User: The target is primosomal replication protein N from Betaproteobacteria, and the binder is a 94-residue minibinder.

Target sequence: MNKLVLQAEVVQIEPLRYTPAGIPLLSVVLRHVSEQVEAGMKRKVECEVNAVILGDLAKKNIPQGLEIGSHIQASGFLAKRSLKSTQLVMHINNIDHISD

Starting binder: SSLEEIRALFAEIFDANGNVKPDAEEKYASAAGKEKILEAFAEIERMEKEAEENGEDPVIYEAAEFYGEYFYVNVLGGDPAELEKFVDDYLAAQ

Here is the predicted structure of the unmutated complex.
Amino acid sequence: MNKLVLQAEVVQIEPLRYTPAGIPLLSVVLRHVSEQVEAGMKRKVECEVNAVILGDLAKKNIPQGLEIGSHIQASGFLAKRSLKSTQLVMHINNIDHISD
Amino acid sequence: SSLEEIRALFAEIFDANGNVKPDAEEKYASAAGKEKILEAFAEIERMEKEAEENGEDPVIYEAAEFYGEYFYVNVLGGDPAELEKFVDDYLAAQ
């Protein structure tokens, strides 16, 4: 199982691009803030996550108003950035907009 | 160009959503088919490194690499270590 669900704000979004394979791609940065309980203590958690949206979902999200400042719940999985990289990127396969 | 060749190859394998097409595994399961996938993957890695050297964002090559690795390893049953060695040898020969 490799599944990630994250509530976050879009803080960066690049224009729609196409991979060398011709697959449409949006690259975004998501900022997450929450309180978590870990080892019996409350902790504020803040992080930025690099994410990509591939395929028809990438084309649909620009017309559906995905922009800097959007509050979303993103679902997807984690993968390495490239063959030998230890850095991760979130591959988004579902987006729900969150009402303010 | 090598970009157009990679696009043509991946269009035979993946639909616009990145799903593997029904006949793609059979089409590329032979040793010659697997070698075509390895060569395309290695050229994507070369273009990724060139983009980084030129100060360009490599994300489009990283995404293509993900699809190429998935097909070679998870669909065709290729050895990840052979993929890595092939790429290293390819780049050294450039």

Where do they meet?

Expert: The site combines target strands bearing R17, I23, L25, L54 and F77 with two target loops, one around P20 and A21 and another running from R81 to K84. All the structures and binding effects discussed here are computed predictions, not measurements.

User: Do E to V at position 45 and E to V at position 48 together reduce the binder's affinity?

Expert: No, predicted affinity rises sharply, and this design becomes the baseline. In helix 3, the glutamates only graze target L83 and S82, and the valines stay just as peripheral, near target S82 and K84. Elsewhere, binder E65 gains a hydrogen bond to target S82, binder F66 meets target L54, and binder E84 forms a salt bridge with target K84, while binder F41 leaves target L83. The benefit may be indirect, and neither substitution can be credited alone.

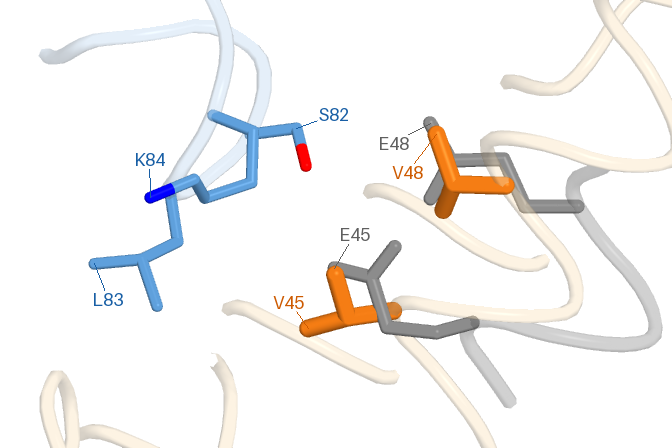
E to V at positions 45 and 48 beside target S82, L83 and K84, with old side chains gray, new ones orange and target residues blue. The close-ups each come from a single predicted structure, whose polar contacts are dashed; the description keeps to bonds found in a majority of the models.

User: Is A to T at position 63 an upgrade or a downgrade?

Expert: A predicted downgrade, so alanine stays. This helix 4 alanine lightly brushes target T19, L25 and L54. Threonine presses against them, but binder F66 trades target L54 for A79. The branched side chain may crowd a spot better suited to a small one.

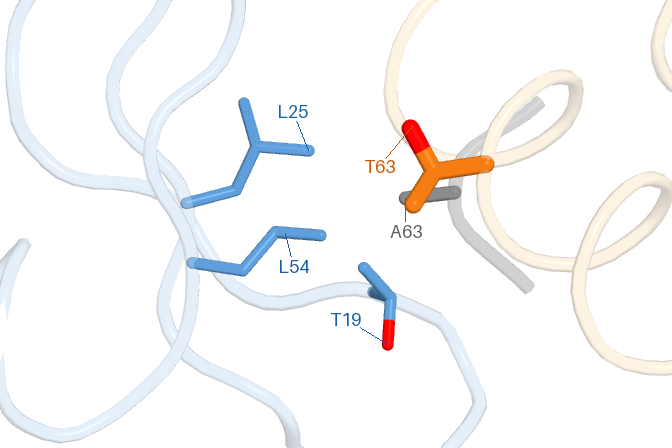
A to T at position 63, with target T19, L25 and L54.

User: Suppose L to H at position 3 comes in. What happens to binding?

Expert: Predicted binding increases, and histidine joins the baseline. Both side chains rest against target P20 from helix 1, so the contacts don't explain the gain. A flat ring may simply fit proline better.

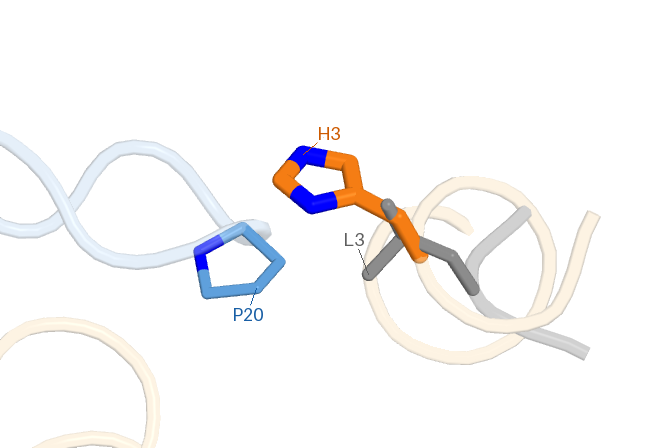
L to H at position 3, with target P20.

User: What does I to Q at position 60 do to the strength of the complex?

Expert: It weakens the modelled complex, so isoleucine stays. From helix 4, isoleucine lies against target R17, Y18 and L25. Glutamine replaces that packing with a hydrogen bond to the backbone of target Y18, which probably cannot repay the lost nonpolar contact.

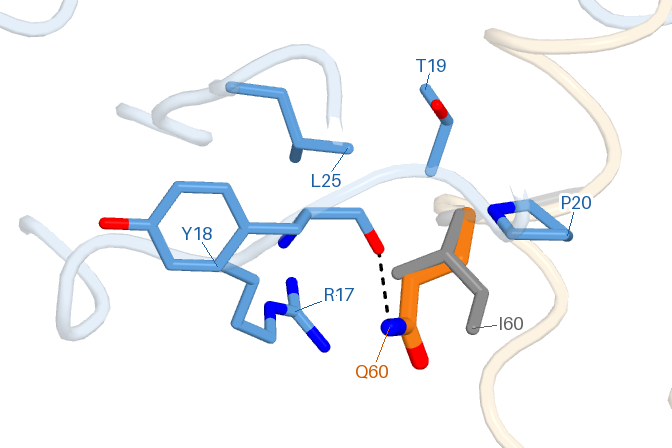
I to Q at position 60, with target R17, Y18 and L25.

User: Does E to K at position 84 disrupt the binder's association with the target?

Expert: Yes, association is predicted to suffer, and the baseline keeps glutamate. Binder E84, in helix 5, touches target L83 and pairs with target K84. Lysine instead puts a positive charge beside that target lysine. Repulsion is the likely cost, despite a new contact between binder L91 and target K84.

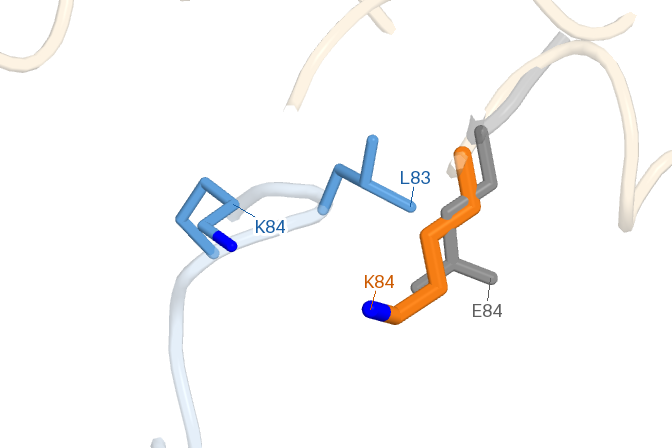
E to K at binder position 84, with target L83 and K84.

User: Would H to R at position 3 plus E to H at position 65 strengthen the binder's grip?

Expert: No, the predicted grip is far weaker, and neither is kept. In the baseline, binder H3 sits against target P20, while binder E65 in helix 4 hydrogen bonds to target S82 and the backbone of L83. This design cannot be placed reliably on the target, so its contacts are unknown, and either substitution could be responsible.

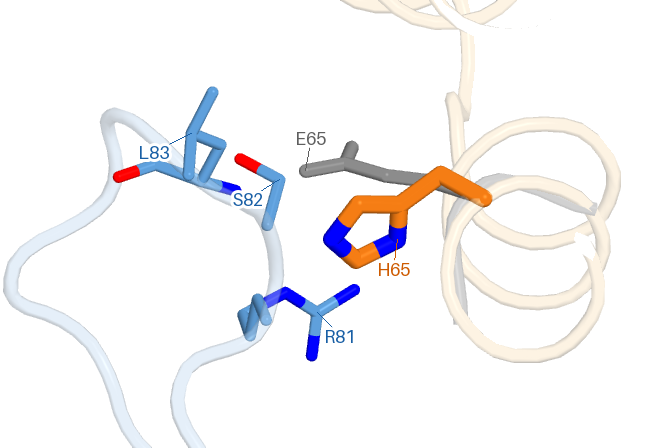
E to H at position 65, with target R81, S82 and L83.

User: Does Y to K at position 67 reduce affinity?

Expert: Yes, computed affinity falls steeply, so tyrosine stays. Its ring extends from helix 4 over target I23 and L54. Lysine keeps I23 but loses L54, and new packing between binder A63 and target L25 doesn't compensate. A slender, charged side chain is probably a poor cover for this hydrophobic patch.

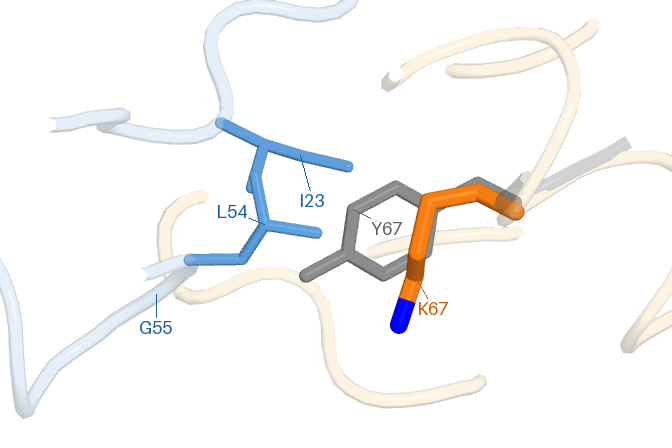
Y to K at position 67, with target I23, L54 and G55.

User: For binding, is F to G at position 10 an upgrade or a downgrade?

Expert: An upgrade in the prediction, and glycine enters the baseline. This helix 1 position only skims target A21 with either residue, so the contacts offer no explanation. Glycine usually destabilizes helices, which makes this a result to generalize cautiously.

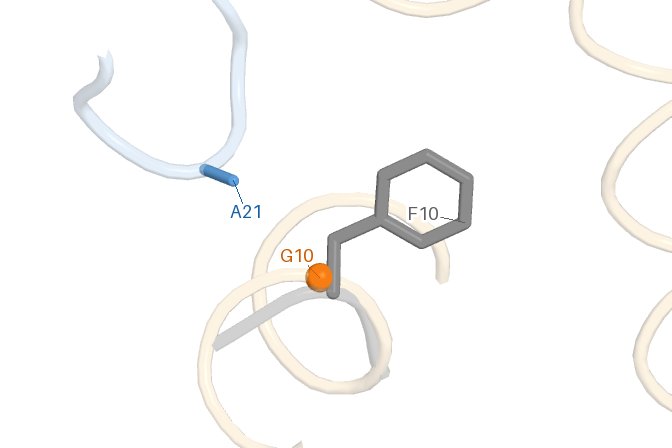
F to G at position 10, with target A21.

User: What happens to binding with V to Y at position 87 and L to Q at position 91?

Expert: Predicted binding drops greatly, and the baseline stands. In helix 5, tyrosine keeps valine's contact with target L83 and adds K84, while glutamine loses leucine's faint touch on target K84. Binder H3 and R7 stop packing against target P20, and binder E65 loses its hydrogen bond to target S82. Binder R7 now meets target G22 and bonds backbone to backbone with target P20, which binder A64 also reaches. These distant changes suggest the whole binder shifts, though neither substitution is isolated here.

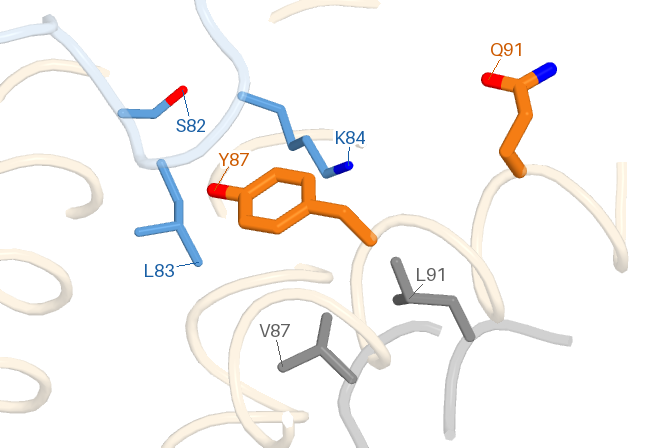
V to Y at position 87 and L to Q at position 91, with target S82, L83 and K84 and the old binder overlaid on the new pose.

User: What do H to F at position 3 and A to K at position 11 do to the complex?

Expert: They are predicted to strengthen it, and both join the baseline. In helix 1, phenylalanine takes over histidine's contact with target P20, and lysine settles against target A21, which alanine scarcely reaches. A more hydrophobic ring or a longer side chain could each help, but their contributions can't be separated.

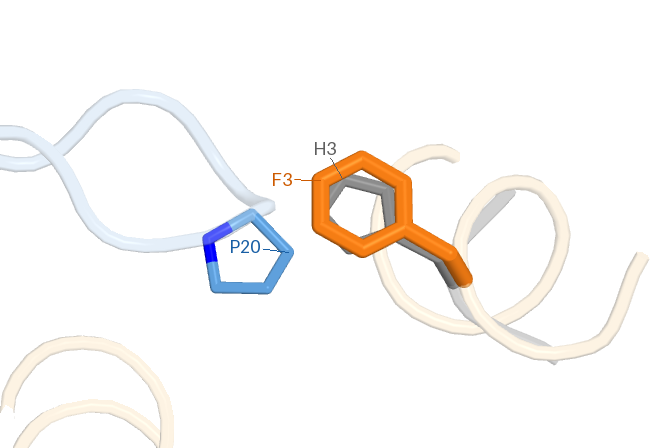
H to F at position 3, with target P20.

User: Does V to L at position 87 disrupt association?

Expert: Yes, modelled association weakens, so valine stays. Valine rests on target L83, whereas leucine meets target K84. Binder F41 picks up target L83 and binder A64 picks up target P20, but binder I60 leaves target L25, and the hydrogen bonds from binder R7 to target P20 and binder E65 to target S82 disappear. As in the design with tyrosine here, extra bulk may nudge the binder out of position.

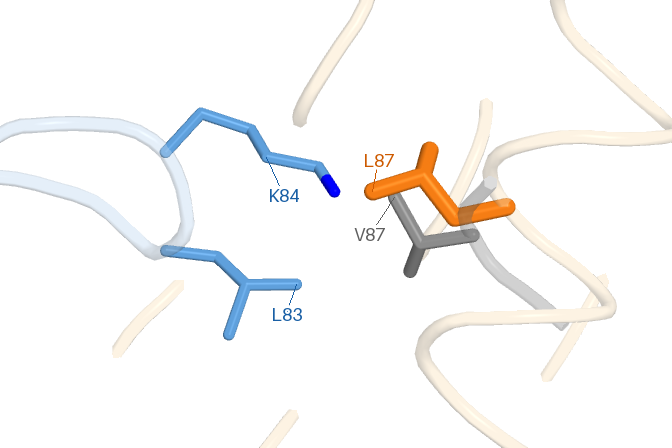
V to L at position 87, with target L83 and K84.

User: Would A to Q at position 64 strengthen the grip?

Expert: No, predicted binding stays roughly where it is, and the baseline keeps alanine. This helix 4 alanine hardly reaches target T19 and P20. Glutamine lies along target T19, P20 and A21, hydrogen bonding to T19 and the A21 backbone. Binder N17 also bonds to target K59, while binder K11 loses target A21. That loss and the cost of stripping water from polar groups may cancel the gains.

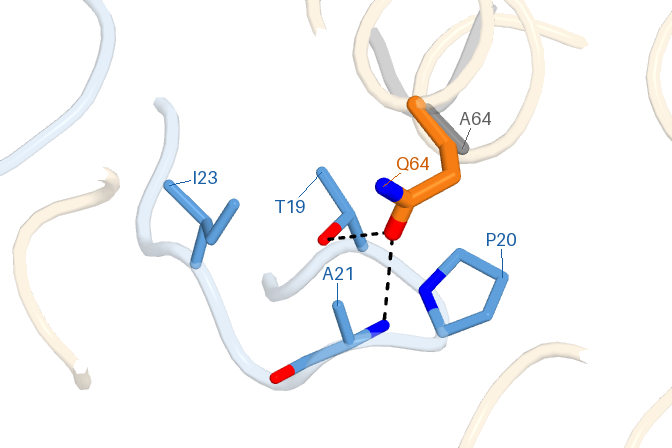
A to Q at position 64, with target T19, P20, A21 and I23.

User: Does E to A at position 65 reduce affinity?

Expert: Yes, affinity is expected to decrease, so glutamate stays. It nestles against target S82 and hydrogen bonds to both that serine and the target L83 backbone, whereas alanine makes no lasting contact. Binder R7, I60 and F66 also lose interactions with target P20, L25 and L54, respectively, although binder N17 and A64 gain ones with target D56 and P20. The glutamate seems to anchor helix 4 to the target loop.

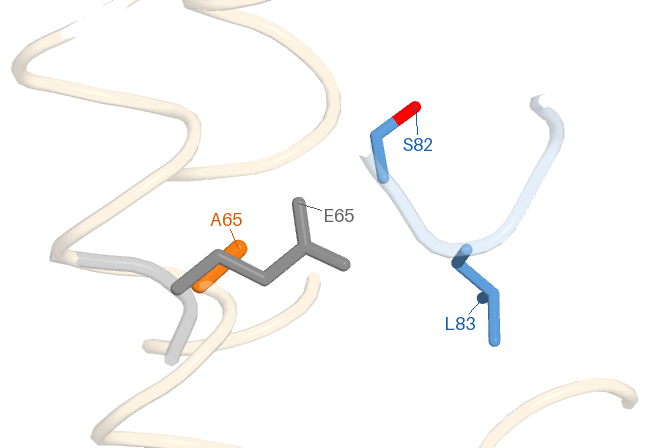
E to A at position 65, with target S82 and L83.

User: Is I to A at position 60 with F to Y at position 66 an upgrade or a downgrade?

Expert: A computed downgrade, and neither carries forward. Alanine gives up isoleucine's close fit against target R17, Y18 and L25 for glancing contacts. Further along helix 4, tyrosine keeps phenylalanine's partners, target L54, F77 and H91. Binder R7 loses its hydrogen bond to target P20, while binder N17 gains one to target K59. Lost packing at position 60 would fit the earlier glutamine design, but tyrosine may contribute too.

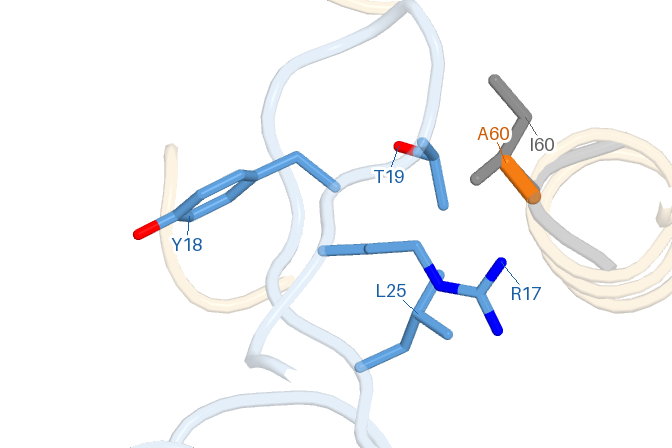
I to A at position 60, with target R17, Y18, T19 and L25.

User: If D to I at position 57 is introduced, what happens to binding?

Expert: Predicted binding decreases sharply, so aspartate stays. From a binder loop, it forms a salt bridge with target R17, which uncharged isoleucine cannot do. Losing that pairing is a plausible cause, but the design has no dependable bound structure to inspect.

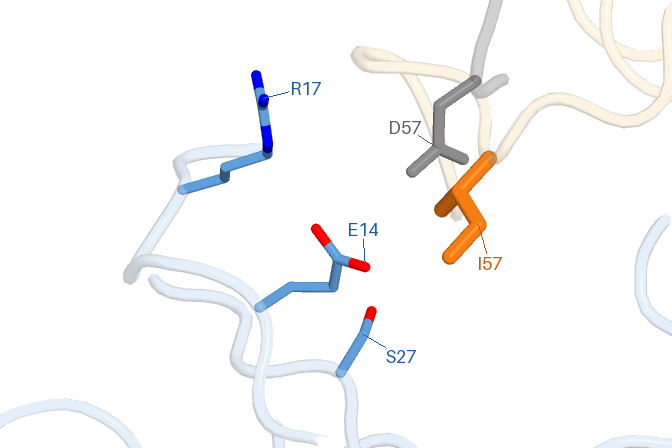
D to I at position 57, with target E14, R17 and S27.

User: What does E to S at position 84 do to the strength of the complex?

Expert: Nothing notable in the prediction, and the baseline is unchanged. In this baseline, binder E84 leans on target L83 without the earlier salt bridge, and serine only brushes target L83 and K84. Glutamate thus looks dispensable, which supports repulsion as the trouble with lysine here.

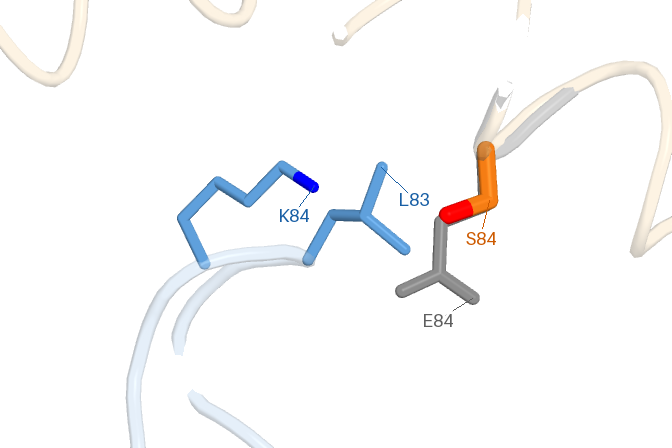
E to S at binder position 84, with target L83 and K84.

User: Do V to Y at position 45 and D to Q at position 57 disrupt association?

Expert: Yes, predicted association is severely disrupted, and neither is kept. Binder V45 sits at the fringe of target S82 and K84, and binder D57 pairs with target R17. The new design's placement is too uncertain to assign contacts. Losing the negative charge would fit the isoleucine result at position 57, though a bulky tyrosine could also interfere.

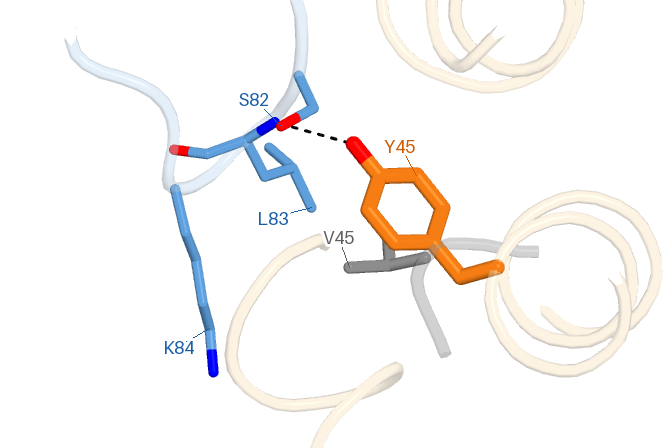
V to Y at position 45, with target S82, L83 and K84.

User: Which design comes out best overall?

Expert: The current baseline, which is predicted to bind far better than the start and has a confidently modelled interface. It carries L to F at position 3, F to G at position 10, A to K at position 11, and E to V at positions 45 and 48.

Its sequence: SSFEEIRALGKEIFDANGNVKPDAEEKYASAAGKEKILEAFAEIVRMVKEAEENGEDPVIYEAAEFYGEYFYVNVLGGDPAELEKFVDDYLAAQ

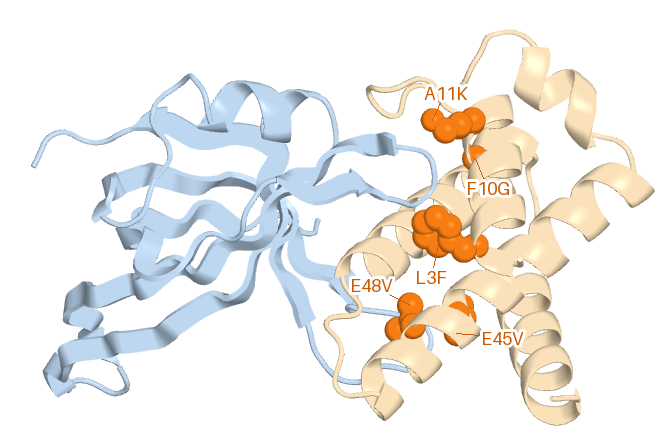
The whole final complex, with the target pale blue, the binder pale orange and side chains that differ from the start as orange spheres.

User: What does this target want from a binder?

Expert: The predictions favor a hydrophobic center on helix 4: a branched nonpolar residue at binder position 60 against target R17, Y18 and L25, and aromatic rings at binder positions 66 and 67 over target I23, L54, F77 and H91. Around that center they favor acidic anchors, with binder D57 facing target R17 and binder E65 holding target S82 and L83. Binder E62 and D88 also pair with target R81 and K84, though no substitution probes them.

At the edges, the favored designs have a ring at binder position 3 against target P20 and a compact valine at binder position 87 against target L83. Binder K11, V45 and V48 are supported only as parts of paired substitutions, and the benefit of G10 is unexplained.

The predictions argue against removing the acidic anchors, putting glutamine at position 60 or lysine at 67, enlarging positions 63 or 87, and placing a positive charge at binder position 84. Extra contacts alone, as at position 64, need not improve predicted binding.